A methionine at the start of a helix, just past a cysteine-bearing loop, was the landmark of this site on the target, tRNA 2-selenouridine synthase from Bacilli.

Target sequence: MFQDLNIQELLERHARGELMLVDVRSPAEFAEATIPGSVNIPIFDNTERAEVGTLYKQVSVDAAKERGLEIVSSKLPRFIKQFQQYDSQLAVFCWRGGMRSKTTATLLSLMGIRAFRLAGGVRAYRKWVVERLSQYDFHPRAVVLGGNTGSGKTYILHRLKEQGYPILDLEAAAGHRGSIFGEIGLQSNNQKSFDSLLLSQLEEAADAPYVVMEAESRRIGKILLPEFVMQAKISGIHIIVQLPLHERVRIIMEEYRPEEHKEQCLEAFVKIKNRIHTPVAAEIERHLLNDEYEEAIRLLIEYYYDPRYKYMEQTYIEEPIIIEADCVEAAVEAVKRHLNLVFSV

Starting minibinder, 90 residues: MLEILRRLFERLKRFFRRRRRSGSDDDDDDLNALAFVATLFLRALKRGTNPSVRRLRDEAADYFERNYGMSEEEMKEHAPEMVFKMLFED

Computed backbone of the complex, before any changes:
Amino acid sequence: MFQDLNIQELLERHARGELMLVDVRSPAEFAEATIPGSVNIPIFDNTERAEVGTLYKQVSVDAAKERGLEIVSSKLPRFIKQFQQYDSQLAVFCWRGGMRSKTTATLLSLMGIRAFRLAGGVRAYRKWVVERLSQYDFHPRAVVLGGNTGSGKTYILHRLKEQGYPILDLEAAAGHRGSIFGEIGLQSNNQKSFDSLLLSQLEEAADAPYVVMEAESRRIGKILLPEFVMQAKISGIHIIVQLPLHERVRIIMEEYRPEEHKEQCLEAFVKIKNRIHTPVAAEIERHLLNDEYEEAIRLLIEYYYDPRYKYMEQTYIEEPIIIEADCVEAAVEAVKRHLNLVFSV
Amino acid sequence: MLEILRRLFERLKRFFRRRRRSGSDDDDDDLNALAFVATLFLRALKRGTNPSVRRLRDEAADYFERNYGMSEEEMKEHAPEMVFKMLFED
């Protein structure tokens, strides 16, 4: 027939490239949270589940069962065919290792497709992630990038990643930029997805002597950072990046692309305009309405962000290192130079 | 599509034959899953109007009834509960 894998065996084989992970839950279930690296081949799609759910509530249990049986049987060859596109061994899973994954694994075994089933399903994976994070033994030294809004922290972090430096990209894992505008142009992640992405990054960098990350509060939008991350930031090396105003405006324009997200920008501004001196807030709003984003951003930096920026050095053990640069590219090189000097790897 | 269904039929016959030779399996859930798949297979064949599909359907239904006592009515008894588990219990 087929064999079950536990979550640890599954993850080890997947990391070695030996398994393709297949989530057979509905597309909505898959989109909410899944095992990273999985593809979705649903046995019931969202429309089919809704149809059967309506029959269940408005007709009878027997009508729902019969319709569900018809749906699955009618698509059987097409369902099987979707799995034939993969050359590797497959591991199939649903929520808790119930009938969706068992039926799929049985079908694949009968068709001579080498398949495993994840014992306990996505629920076992979720439990494993929670346990791993709660007991995580963080070894690398944290290198924390700080600075005012538009100081290029995200750009620097991404350039370091491209060049093979060890980093934790907490904002990418959260789908958020750590401000009231933080979801503009990004898809927000829930805590479940954040935890999975964080754990993946932590394990990738586990043997590094250091990891670079941004200076974030305990919360990034709706996401809560683990305590061990906060403790690592407190005891780490802090680098404060300072760029001229015109460069900060340029970076914000490139990062947020406000011309592509005007309605989101206006909605976000409404939430903070009462915190800004009324004539200035009116001017910012006018600029946003008239597509004058550089001017709106300059005023937001001057009258909202910079006055509210607080240096977090009171909780840090070591004095921060200040990097002043004329452009973000020069800041990247200065950060690299410092990292290479301090850490000989 | 008919080729996939013919292959599935040959494999179902092979797995049912193997289980009978080895005696009772130590997990009834595995046998129930196999019977459920057989039910899905037979119902998939019912949808086809092609003469070759109808012939395969009649052949398969006769095979399972004669060799394992699995009539369409007997398979119908268990399949709805398994569909319920797929939809509502995961």

All structures were predicted, and the binding outcomes were computed from them rather than measured. Each variant was compared with the working design, the best one up to that point. The starting binder could not be placed reliably on the target.

## Variant 1: position 40

L to A at position 40, in the binder's second helix, was predicted to be deleterious. Alanine offered less hydrophobic surface, but neither version docked convincingly, so no contact could explain the loss.

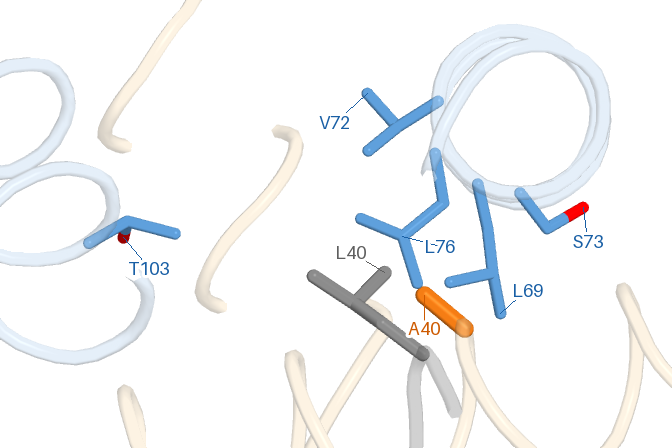
L to A at position 40 near target L69, V72, S73 and L76, with the old side chain gray, the new one orange and target residues blue. In every panel, a dashed line is a polar contact in that particular model; the discussion ignores those that don't recur across predictions.

## Variant 2: positions 86 and 90

With M to Y at position 86 in the fourth helix and D to I at position 90 in the tail, the binder was predicted to bind more weakly. The pair added a ring and removed a negative charge, but placement remained uncertain and the cause unknown.

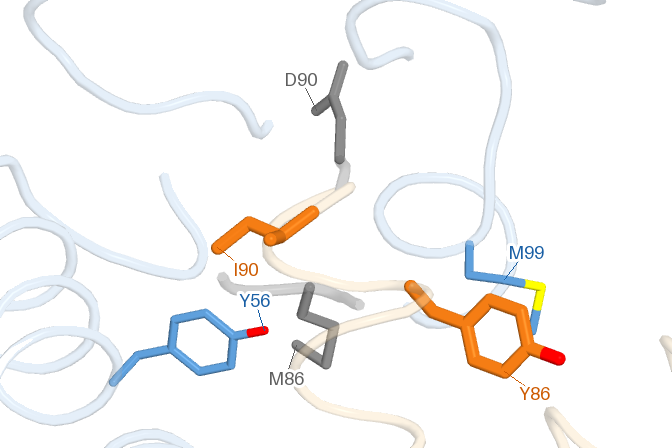
M to Y at position 86 and D to I at position 90 near target Y56 and M99, with the old binder superposed on the new pose.

## Variant 3: positions 43 and 85

R to H at position 43 and K to M at position 85 were together predicted to destabilize the complex. The second and fourth helices each lost positive charge, with no dependable contacts to show whether that mattered.

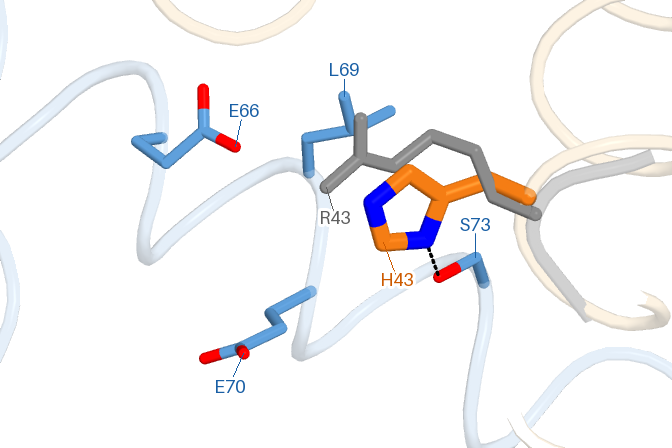
R to H at position 43 beside target E66, L69, E70 and S73.

## Variant 4: positions 1 and 89

Combining M to E at position 1 with E to Y at position 89 was predicted to be roughly neutral. These substitutions, at opposite ends of the binder's chain, left the docking unresolved and were not kept.

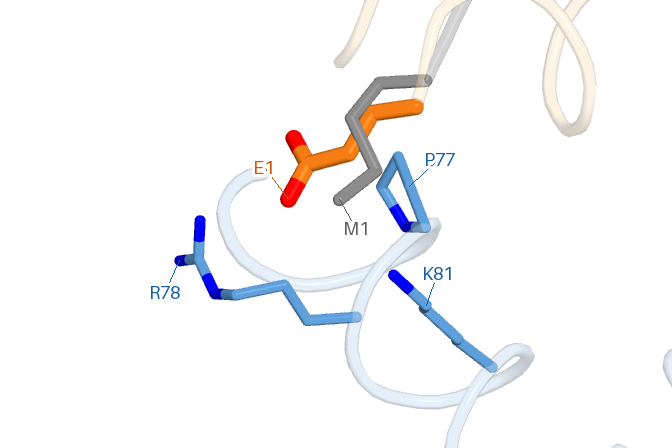
M to E at position 1 near target P77, R78 and K81.

## Variant 5: positions 11 and 81

R to Y at position 11 plus E to K at position 81 was predicted to be deleterious. The first helix lost a charge and the fourth had one reversed, but the models were too uncertain to implicate either.

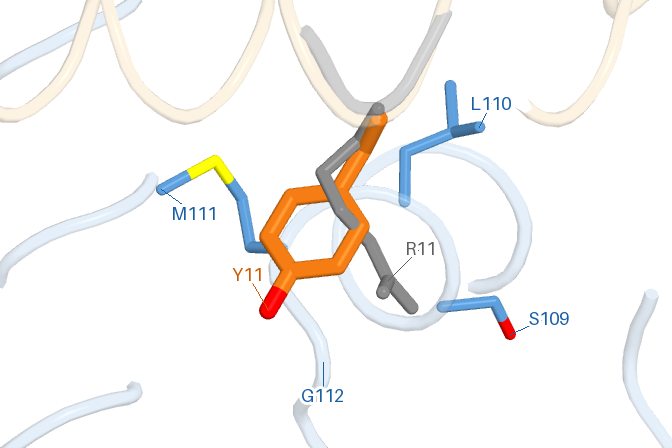
R to Y at position 11 with target S109, L110, M111 and G112.

## Variant 6: positions 5 and 19

For L to Q at position 5 and R to E at position 19, the prediction was weaker binding. The first helix became less hydrophobic and less positive, again without a credible interface to interpret.

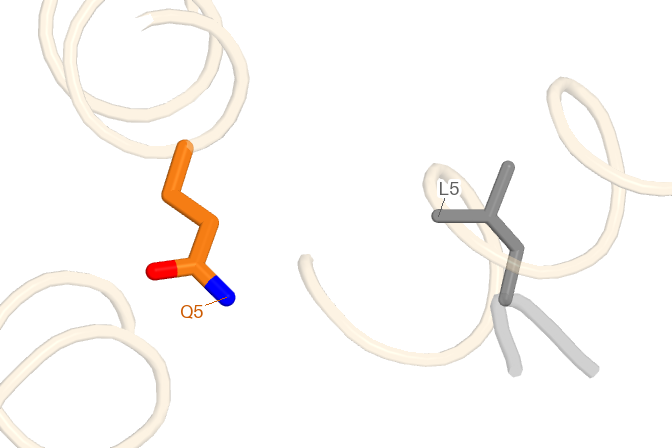
L to Q at position 5, with the old binder superposed on the new pose and no target residue near enough to draw.

## Variant 7: positions 34 and 44

L to Q at position 34 and A to G at position 44, both in the second helix, were predicted to destabilize the complex. Glycine may have loosened the helix, although no reliable pose supported that inference.

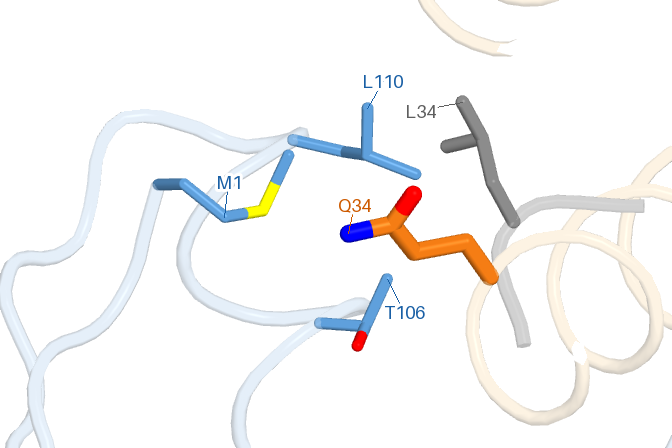
L to Q at position 34 near target M1, T106 and L110.

## Variant 8: positions 34 and 88

A variant carrying L to F at position 34 and F to T at position 88 was predicted to bind more weakly. The second helix gained an aromatic ring and the fourth lost one; unsettled docking left the result unexplained.

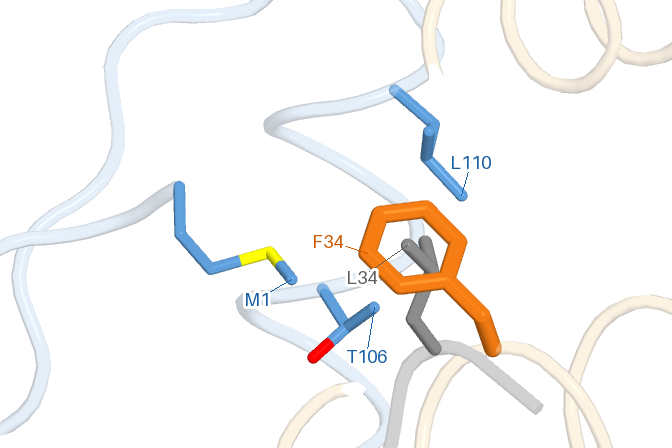
L to F at position 34 near target M1, T106 and L110.

## Variant 9: positions 40 and 47

L to R at position 40, paired with R to N at position 47 in the following loop, was predicted to be deleterious. Both variants replacing binder L40 had now fared worse, suggesting a preference for leucine, though without contact evidence. The starting sequence remained the working design.

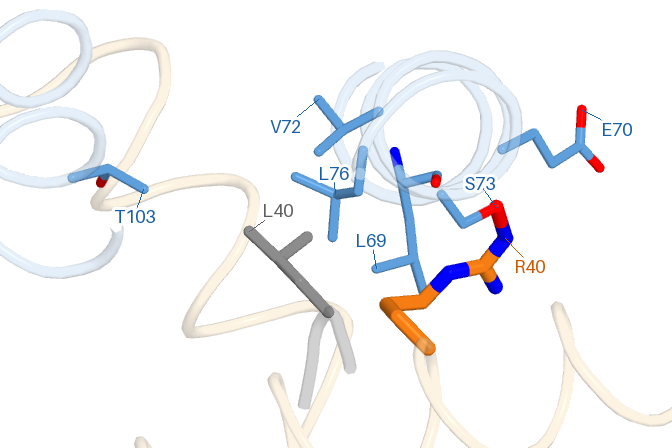
L to R at position 40 among target L69, E70, V72, S73 and L76.

## Variant 10: position 80

P to L at position 80 was predicted to stabilize the complex. The binder now took a well-defined pose, with L80 in its fourth helix resting against target K65, E66 and L69. Leucine could have helped by covering nonpolar parts of those side chains, by restoring the backbone hydrogen-bond donor that proline lacks, or both. This became the working design.

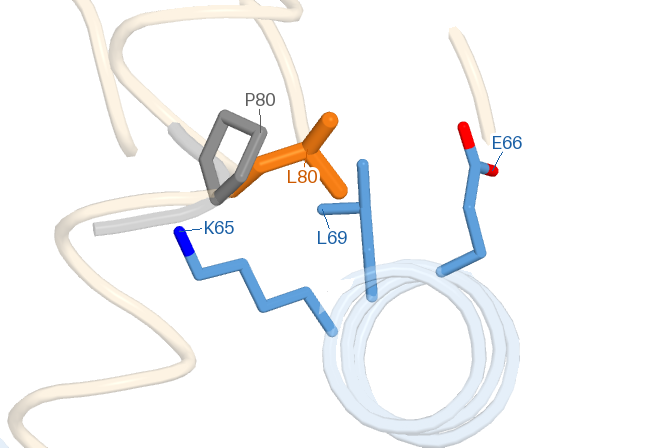
P to L at position 80 against target K65, E66 and L69.

## Variant 11: positions 47 and 83

R to H at position 47 with V to I at position 83 was predicted to be strongly beneficial. In the binder's loop, R47 had lain against target S74, whereas H47 only grazed target E70. In the fourth helix, I83 kept valine's contacts with target K65, G68 and L69 and also reached V72. Binder I4 gained packing against target P77 as well.

Isoleucine's extra carbon plausibly filled hydrophobic space beside the target's glycine, but neither substitution was tested alone. Both were carried forward.

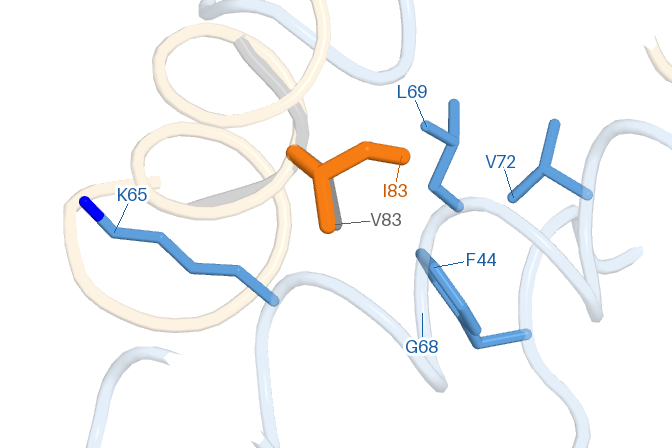
V to I at position 83 among target F44, K65, G68, L69 and V72.

## Variant 12: position 82

M to L at position 82, in the fourth helix, was predicted to weaken binding. Either side chain touched target M99, but binder D90 lost its packing against target C94 and G98 and its hydrogen bond to the backbone of target R100. Branched leucine may have fitted less readily than flexible methionine, shifting the tail. The working design kept M82.

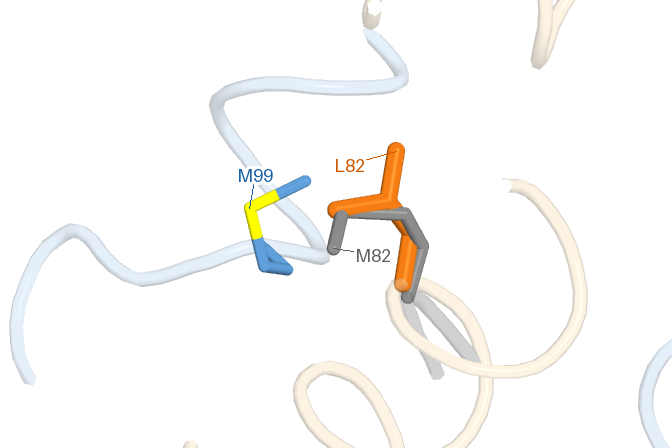
M to L at position 82 beside target M99.

## Variant 13: positions 4 and 5

With I to F at position 4 and L to Y at position 5, the binder was predicted to bind more tightly. In the first helix, I4 had contacted target P77, I80 and K81; F4 kept P77 and I80, gave up K81 and added L76 and M111. Binder Y5, like the leucine before it, lay against target P77.

Elsewhere, binder R11 gained a hydrogen bond to the backbone of target S109, binder T39 met target L69, and binder R43 formed a salt bridge with target E66, while binder L34 lost target L110. The larger ring at position 4 probably suited the hydrophobic patch, although credit belonged to the pair. Both entered the working design.

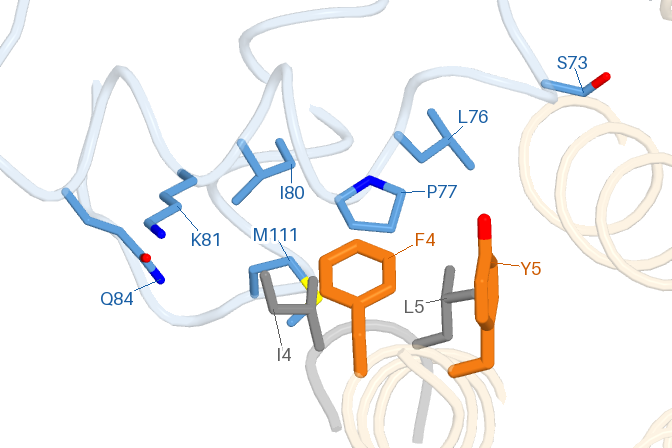
I to F at position 4 and L to Y at position 5 near target L76, P77, I80, K81 and M111.

## Variant 14: positions 40 and 47

L to A at position 40, together with H to R at position 47, was predicted to destabilize the complex. Binder L40 had spanned target V72, S73 and L76, whereas alanine reached only S73. Binder H47 had no persistent partner, and R47 formed a salt bridge with target E70 and touched S74. Binder F36 traded target M99 for V72, binder I83 lost V72, and binder R11 lost its hydrogen bond to target S109.

Lost hydrophobic packing likely outweighed the new salt bridge, consistent with the earlier substitutions at position 40. Neither change was kept.

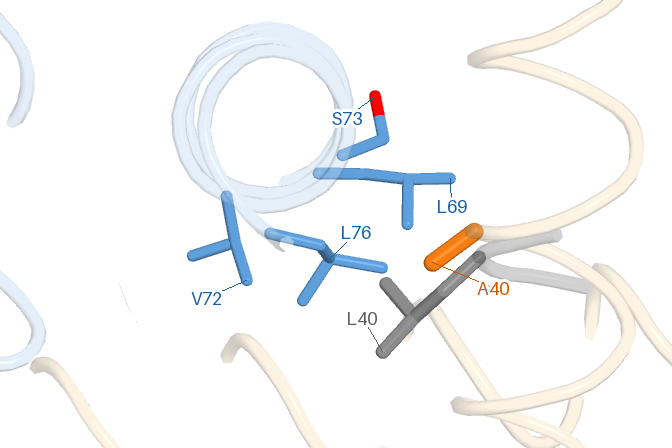
L to A at position 40 facing target L69, V72, S73 and L76.

## The resulting design

The best design was variant 13, which differed from the start by carrying F4, Y5, H47, L80 and I83. It had a confidently modelled interface and was predicted to bind far more tightly than the starting binder.

Final sequence: MLEFYRRLFERLKRFFRRRRRSGSDDDDDDLNALAFVATLFLRALKHGTNPSVRRLRDEAADYFERNYGMSEEEMKEHALEMIFKMLFED

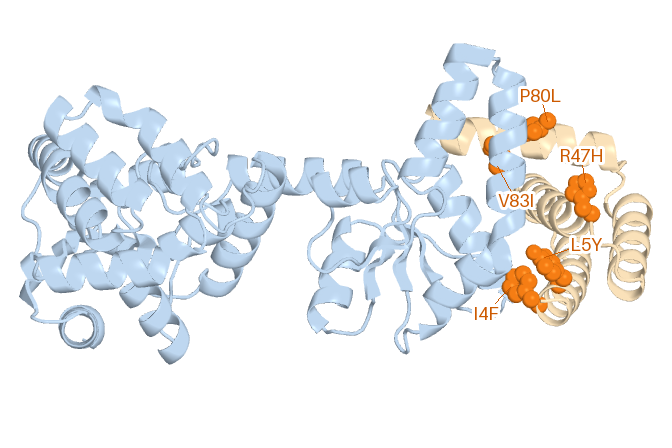
The whole final complex, with the target pale blue, the binder pale orange and side chains that differ from the start as orange spheres.

The predictions favored substantial aliphatic side chains at binder positions 40, 80 and 83, along the target's helical surface from K65 to L76. They also favored an aromatic pair at binder positions 4 and 5 around target P77, and methionine at binder position 82 against target M99.

Other preferences rested mainly on modelled contacts and were never tested singly. Hydrophobic binder residues M86, L87 and F88 covered target F44, V52 and Y56, while binder L8, L12, F15 and V37 surrounded target L110. Charges were complementary, with binder R43 meeting target E66 and E70, binder K76 meeting target E66, and binder D90 meeting target R100.

In the binder, the predictions argued against shrinking L40, leaving proline at position 80 or placing leucine at position 82, and against counting on a new salt bridge to repay lost hydrophobic packing.